Single-residue variants of a minibinder against a DUF3237 domain-containing protein

The target was a DUF3237 domain-containing protein with the sequence: MSYEKIFEYDLEITSVIEYGASMEAVLAGRQSVPLHGAQFDVALAGSIKGRMTGTIRGIDYMRVRADGRRELDLRATIETEDGSRIAFSADGVGTPRDGEPIVDLAVKIDLTTAAAGYAWINARPAWGAGYANLATGKIHIDAYLH

The starting minibinder, which served as the first template, had the sequence: MSMREEIRALKRENFRLKRKLERMKFKSEDQRQRFTLLKIRNLALFGGSEDDDDGDDLDDDQLREVLKELRDLLRDFRALVREVRQ

Predicted starting complex, target first:
């Protein structure tokens, strides 16, 4: 493998904010996605483990394009067990699997903190790959150094 | 009751609770946003719910998984209904 795994995180979807389009209706095919796209703010909370351990909580400002492409835009806070806060962002794409309630996720991860114990993360972009299970509302991502 | 009969019963009850919540007045925006999530989960479990018999080929392990998720969803629907009523 050309990348080193540095952490993984597990998130649970806790709520969804709609902006005029029904996410259920769009997913069911009862409503088409407008040409300007549809916005869904997906609240997430969970845990991270690996080279950092703690909780992670934030919102994915997800946009669904008219062609069905899901553009991910997660902004989150990591609170480490040792008391540091790390700003987390992940942007990327989600690809639904045919016939399964699974969306495959590929994201670029950026981490930022002034906390001295975690200074090693500030100059290093990471990549994540994983999945969301829409039936359970659960997300898993493995993260790798680039 | 067979696993398939139980799945059908749970699907009917989840759909009934969904319709009930659609008619209720939520006390907060948080309740409404949680309902939006439950609708998505319900749809995802019935992936071809507009198709009548999409899951007939599931083996026993797959059926057990579906049953677990339907029971969890039912618990969550019931909790939200109770919370909105109170």
């Amino acid at each position: 493998m050309s990348y080193e795994k540095i952490f993984e995180y597990d998130l649970e979807i806790t709520s969804v904010i709609e902006y005029g389009a029904s996410m259920e209706a769009v997913l069911a095919g009862r409503q088409s996605v407008p040409l300007h796209g549809a916005q869904f703010d997906v609240a997430l909370a969970g845990s991270i483990k690996g080279r950092m351990t703690g909780t992670i909580r934030g919102i994915d400002y997800m946009r669904v394009r008219a062609d069905g492409r899901r553009e991910l835009d997660l902004r989150a806070t990591i609170e480490t067990e040792d008391g540091s806060r790390i700003a987390f962002s992940a942007d990327g794409v989600g690809t639904p699997r045919d016939g399964e309630p699974i969306v495959d996720l590929a994201v670029k991860i950026d981490l930022t903190t002034a906390a001295a114990g975690y200074a090693w993360i500030n100059a290093r972009p990471a990549w994540g790959a994983g999945y969301a299970n829409l039936a359970t509302g659960k997300i898993h991502i493995d993260a790798y150094l680039h | 009751m067979s696993m398939r009969e139980e799945i059908r019963a749970l699907k009917r009850e989840n759909f009934r609770l969904k319709r009930k919540l659609e008619r209720m007045k939520f006390k907060s925006e948080d309740q409404r946003q949680r309902f939006t999530l439950l609708k998505i989960r319900n749809l995802a479990l019935f992936g071809g719910s507009e198709d009548d018999d999409d899951g007939d080929d599931l083996d026993d392990d797959q059926l057990r998984e579906v049953l677990k998720e339907l029971r969890d969803l039912l618990r969550d629907f019931r909790a939200l209904v109770r919370e909105v009523r109170q």

All structures and binding outcomes described here were computed rather than measured.

1. With E50M, the binder was predicted to bind the target about as readily as before. Position 50 lay in a binder loop, where neither glutamate nor methionine kept up any contact with the target. Exchanging a charge for a hydrophobic side chain there apparently had little bearing on the interface, and the template was retained.

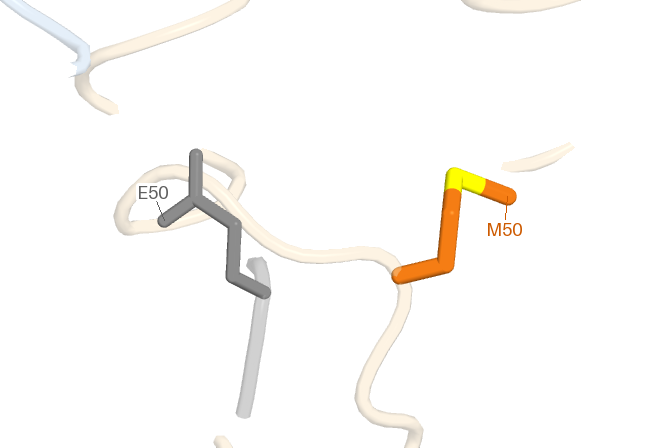
Close-up of E50M with the old binder laid onto the new pose, the old side chain gray and the new one orange; target residues, blue in other close-ups, are too distant to appear. Throughout, dashed lines are the polar contacts of just the one model drawn; the text follows the consensus of the predictions, so the two can differ.

2. Following L37Y, the modelled complex was less stable. In the template, L37 of binder helix 2 rested against the target strand residues I13 and T14. The tyrosine variant could not be placed reliably, so its contacts were unknown, but a rigid aromatic ring may have been too bulky for this surface. Leucine stayed.

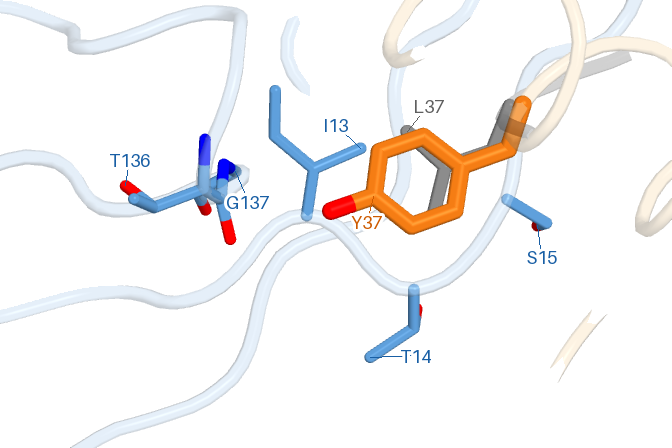
L37Y beside target residues I13, T14, S15, T136 and G137.

3. Q33S left the binder's predicted hold on the target about the same. Q33, in helix 2, lay against target V16 and I17 and formed a backbone-to-backbone hydrogen bond with V16. Serine gave up the packing but still bonded to the V16 backbone. Elsewhere, binder T36 gained a hydrogen bond to target E18, while binder R41 lost its bond to the backbone of target A135. These changes may have offset one another, and the edit was not adopted.

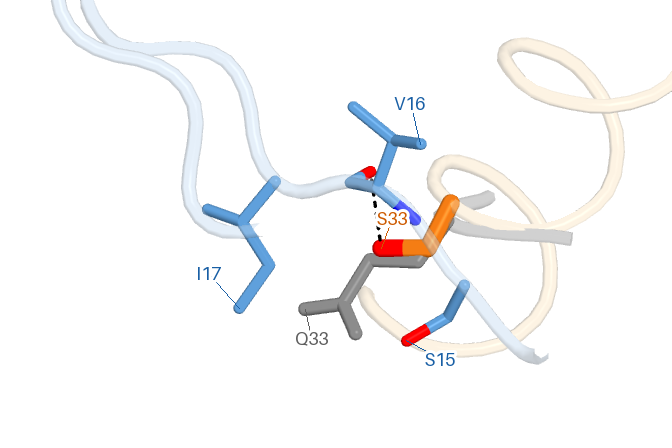
Q33S with target residues S15, V16 and I17.

4. For L37M, predicted binding was lower. The leucine's contacts with target I13 and T14 gave way to an uncertain arrangement. Methionine is hydrophobic and similar in volume, but longer and more flexible, which suggested that shape mattered here as well as nonpolar character. The template was unchanged.

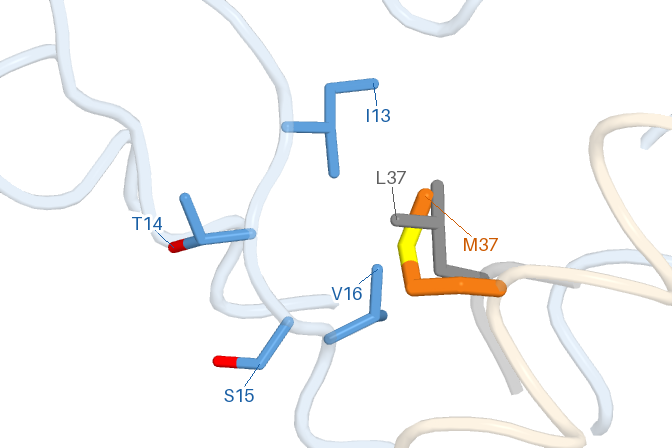
L37M near target residues I13, T14, S15 and V16.

5. The computed affinity of L43H fell below that of the template. L43, in helix 2, met a target helix at E24, L27 and A28, whereas the histidine variant had no dependable binding geometry. A flat, polar ring was probably a poor match for the nonpolar side chains of L27 and A28. The edit was set aside.

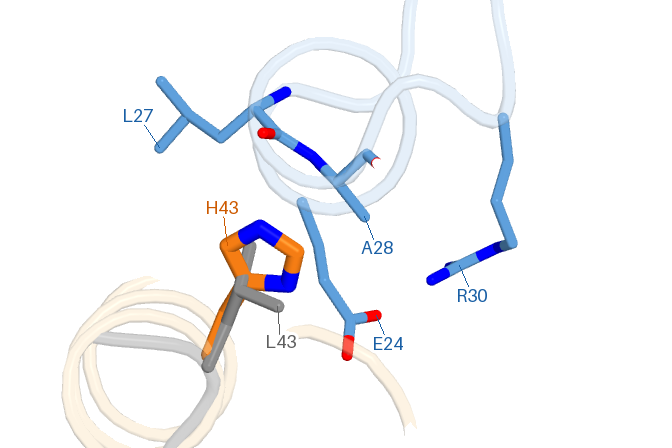
L43H laid onto the earlier design's pose, with target residues E24, L27, A28 and R30.

6. The predicted grip of the L45F variant on the target loosened. L45 of helix 2 had leaned on A135 in a target loop, and where phenylalanine would sit remained unclear. Since both side chains are hydrophobic, the size or rigidity of the ring was the likelier difficulty. L45 was kept.

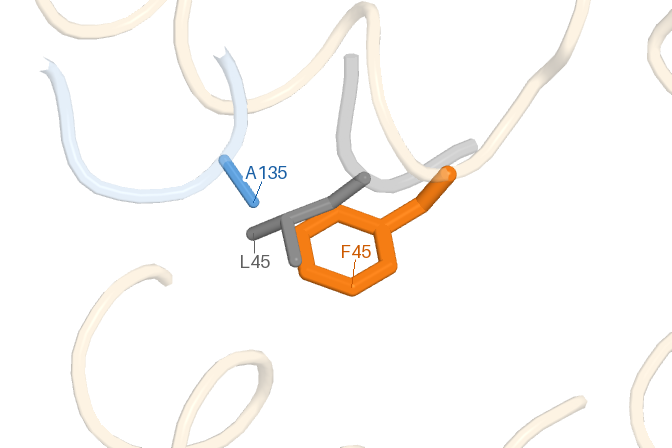
L45F next to target residue A135.

7. With E50L, the binder was expected to engage the target much as the template did. Leucine, like glutamate and methionine, found no lasting partner on the target from this loop position. Added hydrophobicity seemed to offer nothing without a surface to bury it against, and E50 remained.

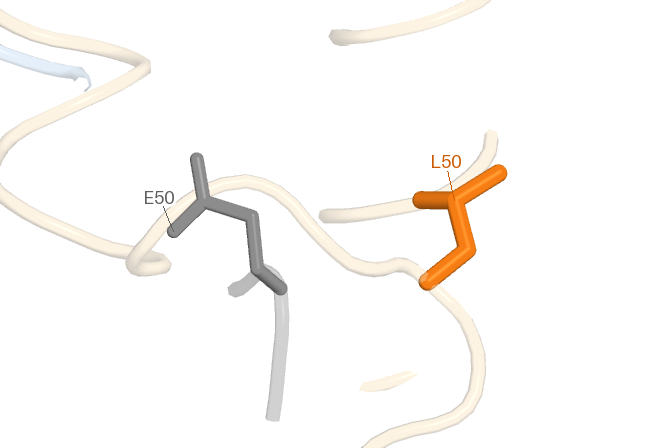
E50L with the old binder laid onto the new pose and no target residue near enough to draw.

8. Following R41M, the complex was predicted to be less stable. R41, in helix 2, both touched target A135 and hydrogen-bonded to its backbone. The variant's placement was uncertain, but a methionine side chain cannot donate such a bond. Because Q33S had lost that bond at no net cost, arginine's reach or charge may also have mattered. The edit was dropped.

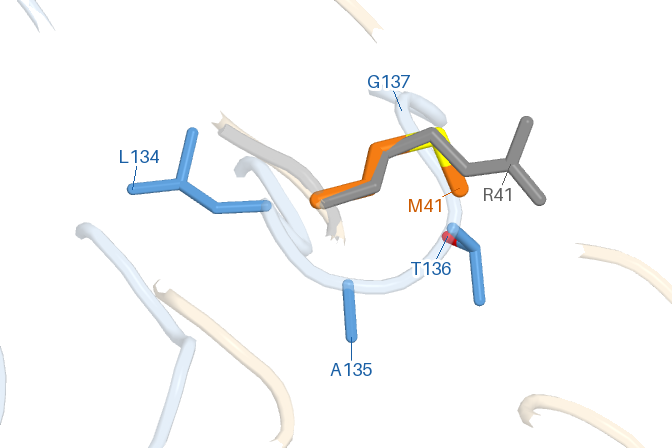
R41M laid onto the earlier design's pose, with target residues L134, A135, T136 and G137.

9. I40S rendered the binder less adherent to the target in the prediction. From helix 2, I40 bridged V16 on a target strand and M23 and L27 on a target helix. No trustworthy arrangement emerged with serine, whose short, polar side chain would presumably leave this hydrophobic patch poorly covered. Isoleucine was retained.

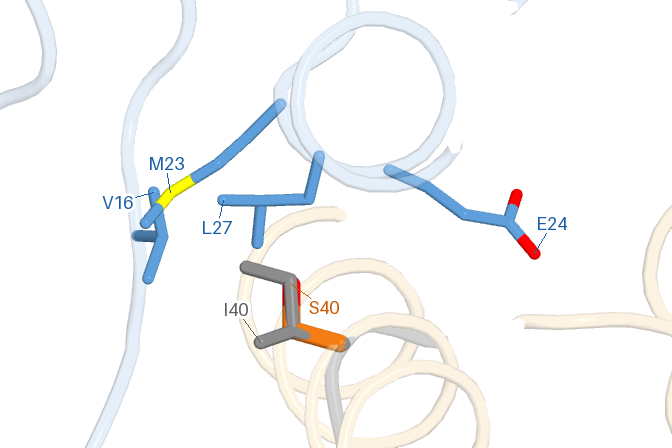
I40S laid onto the earlier design's pose, with target residues V16, M23, E24 and L27.

10. For I40G, computed binding was lower. Glycine offered no side chain to replace the contacts of isoleucine with target V16, M23 and L27, and the variant's position was unresolved. Glycine also tends to destabilize helices, although lost hydrophobic bulk would account for both edits at this site. The template stood.

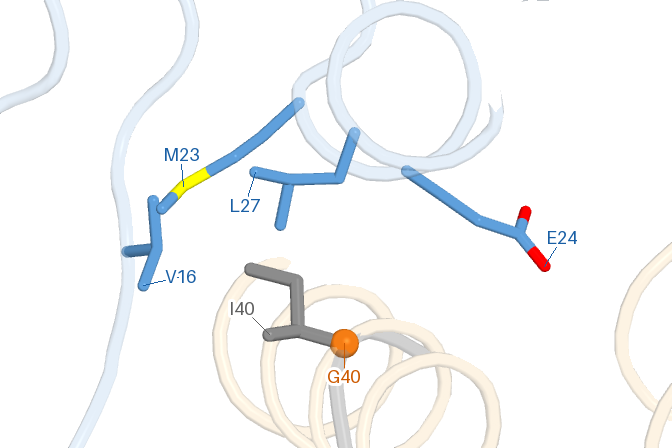
I40G superimposed on the earlier design's pose, beside target residues V16, M23, E24 and L27.

11. The predicted affinity of L43R declined from that of the template. Leucine had fitted against target E24, L27 and A28. Arginine might in principle pair with E24, but no reliable structure supported that pairing. Like histidine, it was probably too large or too polar for this spot, and it was not carried forward.

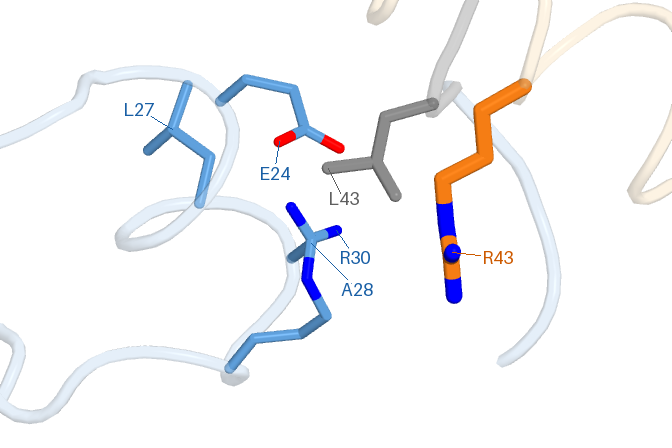
L43R with target residues E24, L27, A28 and R30.

12. The modelled grip of the R32L variant slackened. R32, in helix 2, had made no persistent contact with the target, and the leucine variant could not be positioned with confidence. The contacts therefore did not explain the loss. Arginine stayed in the template.

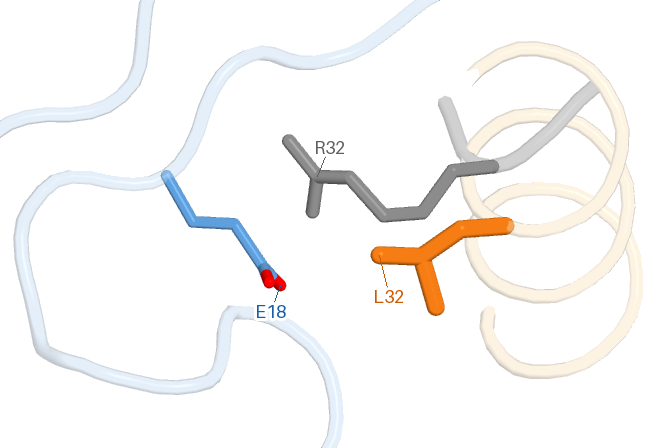
R32L near target residue E18.

13. With E69M, the binder was predicted to bind the target more readily. Position 69, in helix 3, lay against target T136 both before and after the edit. Methionine may have suited the threonine's methyl group while avoiding the cost of partly burying a charge. Binder R41 also gained contact with T136, and a close approach between the negative charges of binder E22 and target E24 disappeared. This variant became the template.

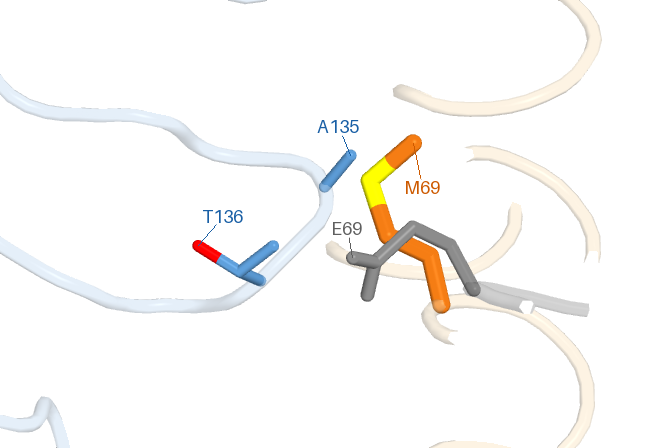
E69M beside target residues A135 and T136.

14. Following L37Q, the computed complex was far less stable than that of the new template. Leucine had covered target I13 and T14, whereas the glutamine variant settled into no convincing arrangement. A polar amide would be a poor partner for I13, and glutamine, like tyrosine and methionine, reaches farther than leucine. The edit was rejected.

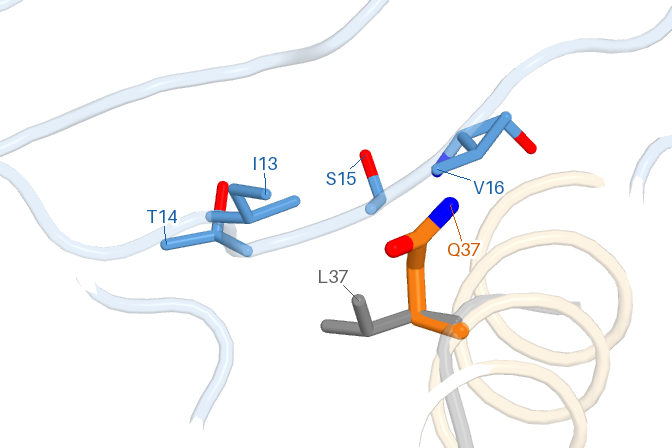
L37Q laid onto the earlier design's pose, with target residues I13, T14, S15 and V16.

15. L45E greatly weakened the binder's predicted hold on the target. The leucine had made a nonpolar contact with target A135, and the contacts of glutamate could not be established. Alanine's methyl group offers nothing to compensate a nearby charge. Taken with L45F, this suggested a need for a moderately sized aliphatic residue, and L45 remained.

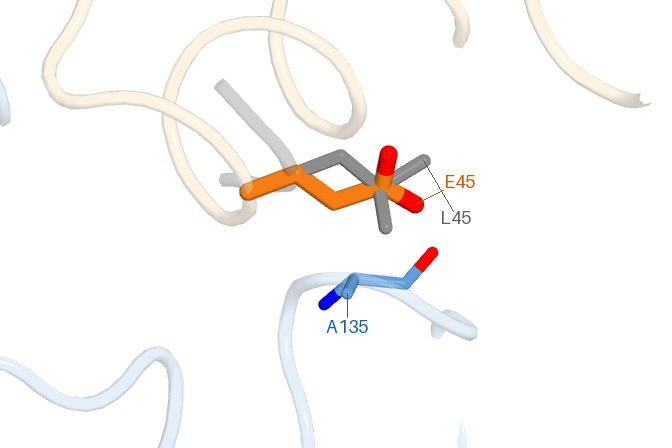
L45E with target residue A135.

16. For A44L, predicted binding was much lower. The small side chain of A44, in helix 2, nestled against the target loop residues L134 and A135. The variant yielded no reliable structure of the complex, but a plausible reading was that leucine lacked room and kept the helix from seating closely. Alanine was kept.

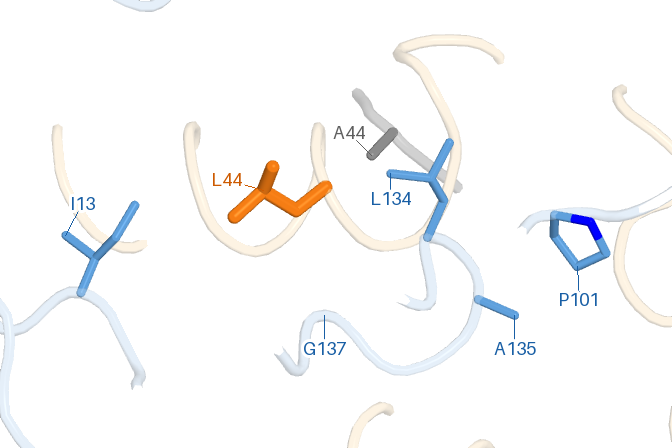
A44L among target residues I13, P101, L134, A135 and G137.

17. The modelled affinity of K39H dropped far below that of the template. K39, in helix 2, had lain along target E24, while the histidine's placement was indeterminate. Being shorter and mostly uncharged at neutral pH, histidine probably reproduced neither the reach of lysine nor its compatibility with an acidic neighbour. The edit was discarded.

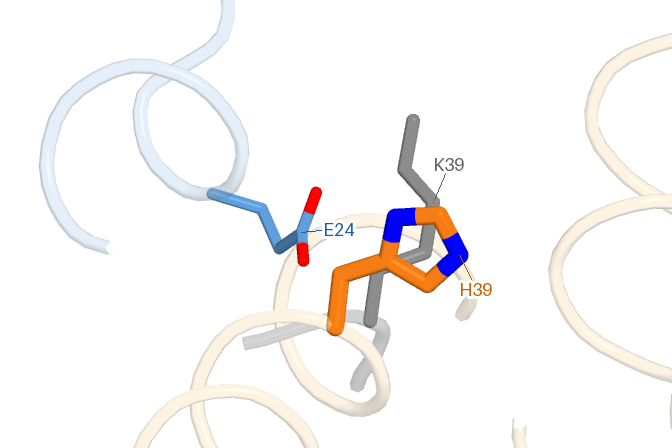
K39H next to target residue E24.

18. The predicted grip of the L43V variant tightened greatly. Valine met the same target residues as leucine, namely E24, L27 and A28, and binder I40 recovered a contact with target V16 that had also been present at the start. The shorter nonpolar side chain may have let helix 2 sit more snugly, consistent with the losses seen for the larger histidine and arginine. L43V joined E69M in the template.

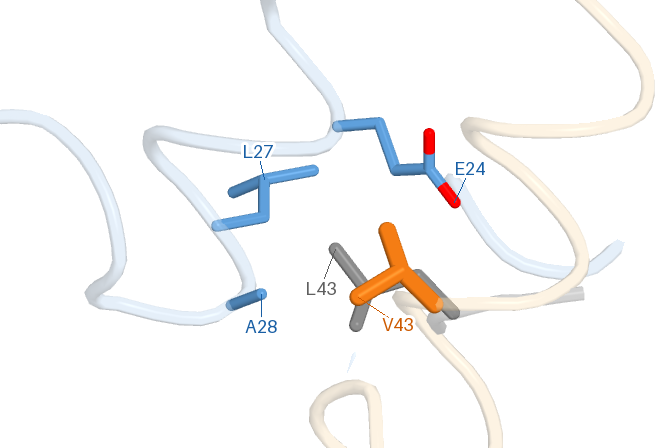
L43V beside target residues E24, L27 and A28.

19. With L37V, the binder was expected to bind the target more readily. In the current template, leucine spanned target I13, T14, S15 and V16. Valine touched only I13 and S15, while binder R41 gained contact with target G137. As tyrosine, methionine and glutamine had all fared worse than leucine, albeit in earlier templates, a compact fit seemed to matter more than breadth of contact. The edit was kept.

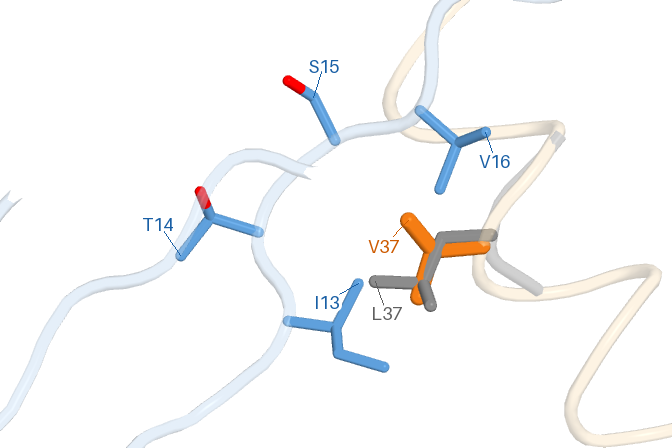
L37V with target residues I13, T14, S15 and V16.

The best design overall carried L37V/L43V/E69M and was predicted to bind far better than the starting design, through a confidently modelled interface. Its sequence was: MSMREEIRALKRENFRLKRKLERMKFKSEDQRQRFTVLKIRNVALFGGSEDDDDGDDLDDDQLREVLKMLRDLLRDFRALVREVRQ

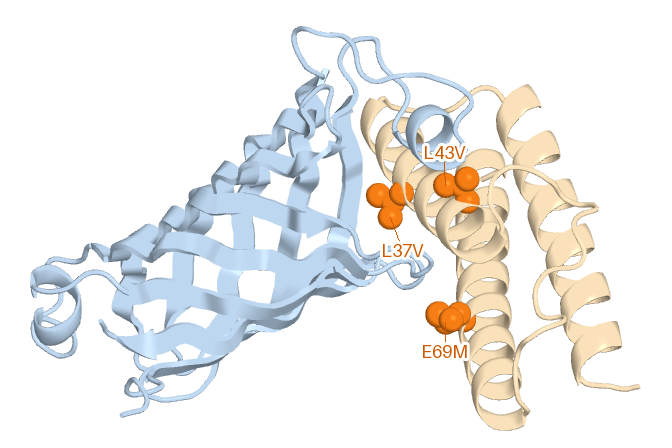
The whole final complex, with the target pale blue, the binder pale orange and the side chains of L37V/L43V/E69M as orange spheres.

Against this target, the predictions favored an interface carried by binder helix 2, with compact nonpolar side chains at its centre. Valine was preferred at position 37, facing target I13 and S15, and at position 43, facing target E24, L27 and A28. Alanine suited position 44 beside target L134 and A135. Smaller was not always better, however. Position 40 favored the hydrophobic bulk of isoleucine, which rested on target M23 in the final model, and position 45 favored leucine against target A135.

Around this centre, the predictions favored long side chains on the binder: lysine at 39 beside target E24, arginine at 41 along target A135, T136 and G137, and methionine at 69, reaching from helix 3 to target T136. Binder R32 was also worth preserving, for reasons the contacts did not reveal. Position 33 accepted either glutamine or serine, each hydrogen-bonded to the backbone of target V16, and loop position 50 was indifferent to the edits tried. The salt bridge from binder K18 to target E24 and the contacts of binder T36 with target V16 and E18 went untested, as did binder E22, which again lay near the like-charged E24 in the final model. The edits to avoid, on these predictions, were longer or polar side chains at 37 and 43, added bulk at 44, loss of bulk at 40, an aromatic or acidic residue at 45, and removal of the basic side chains at 32, 39 and 41.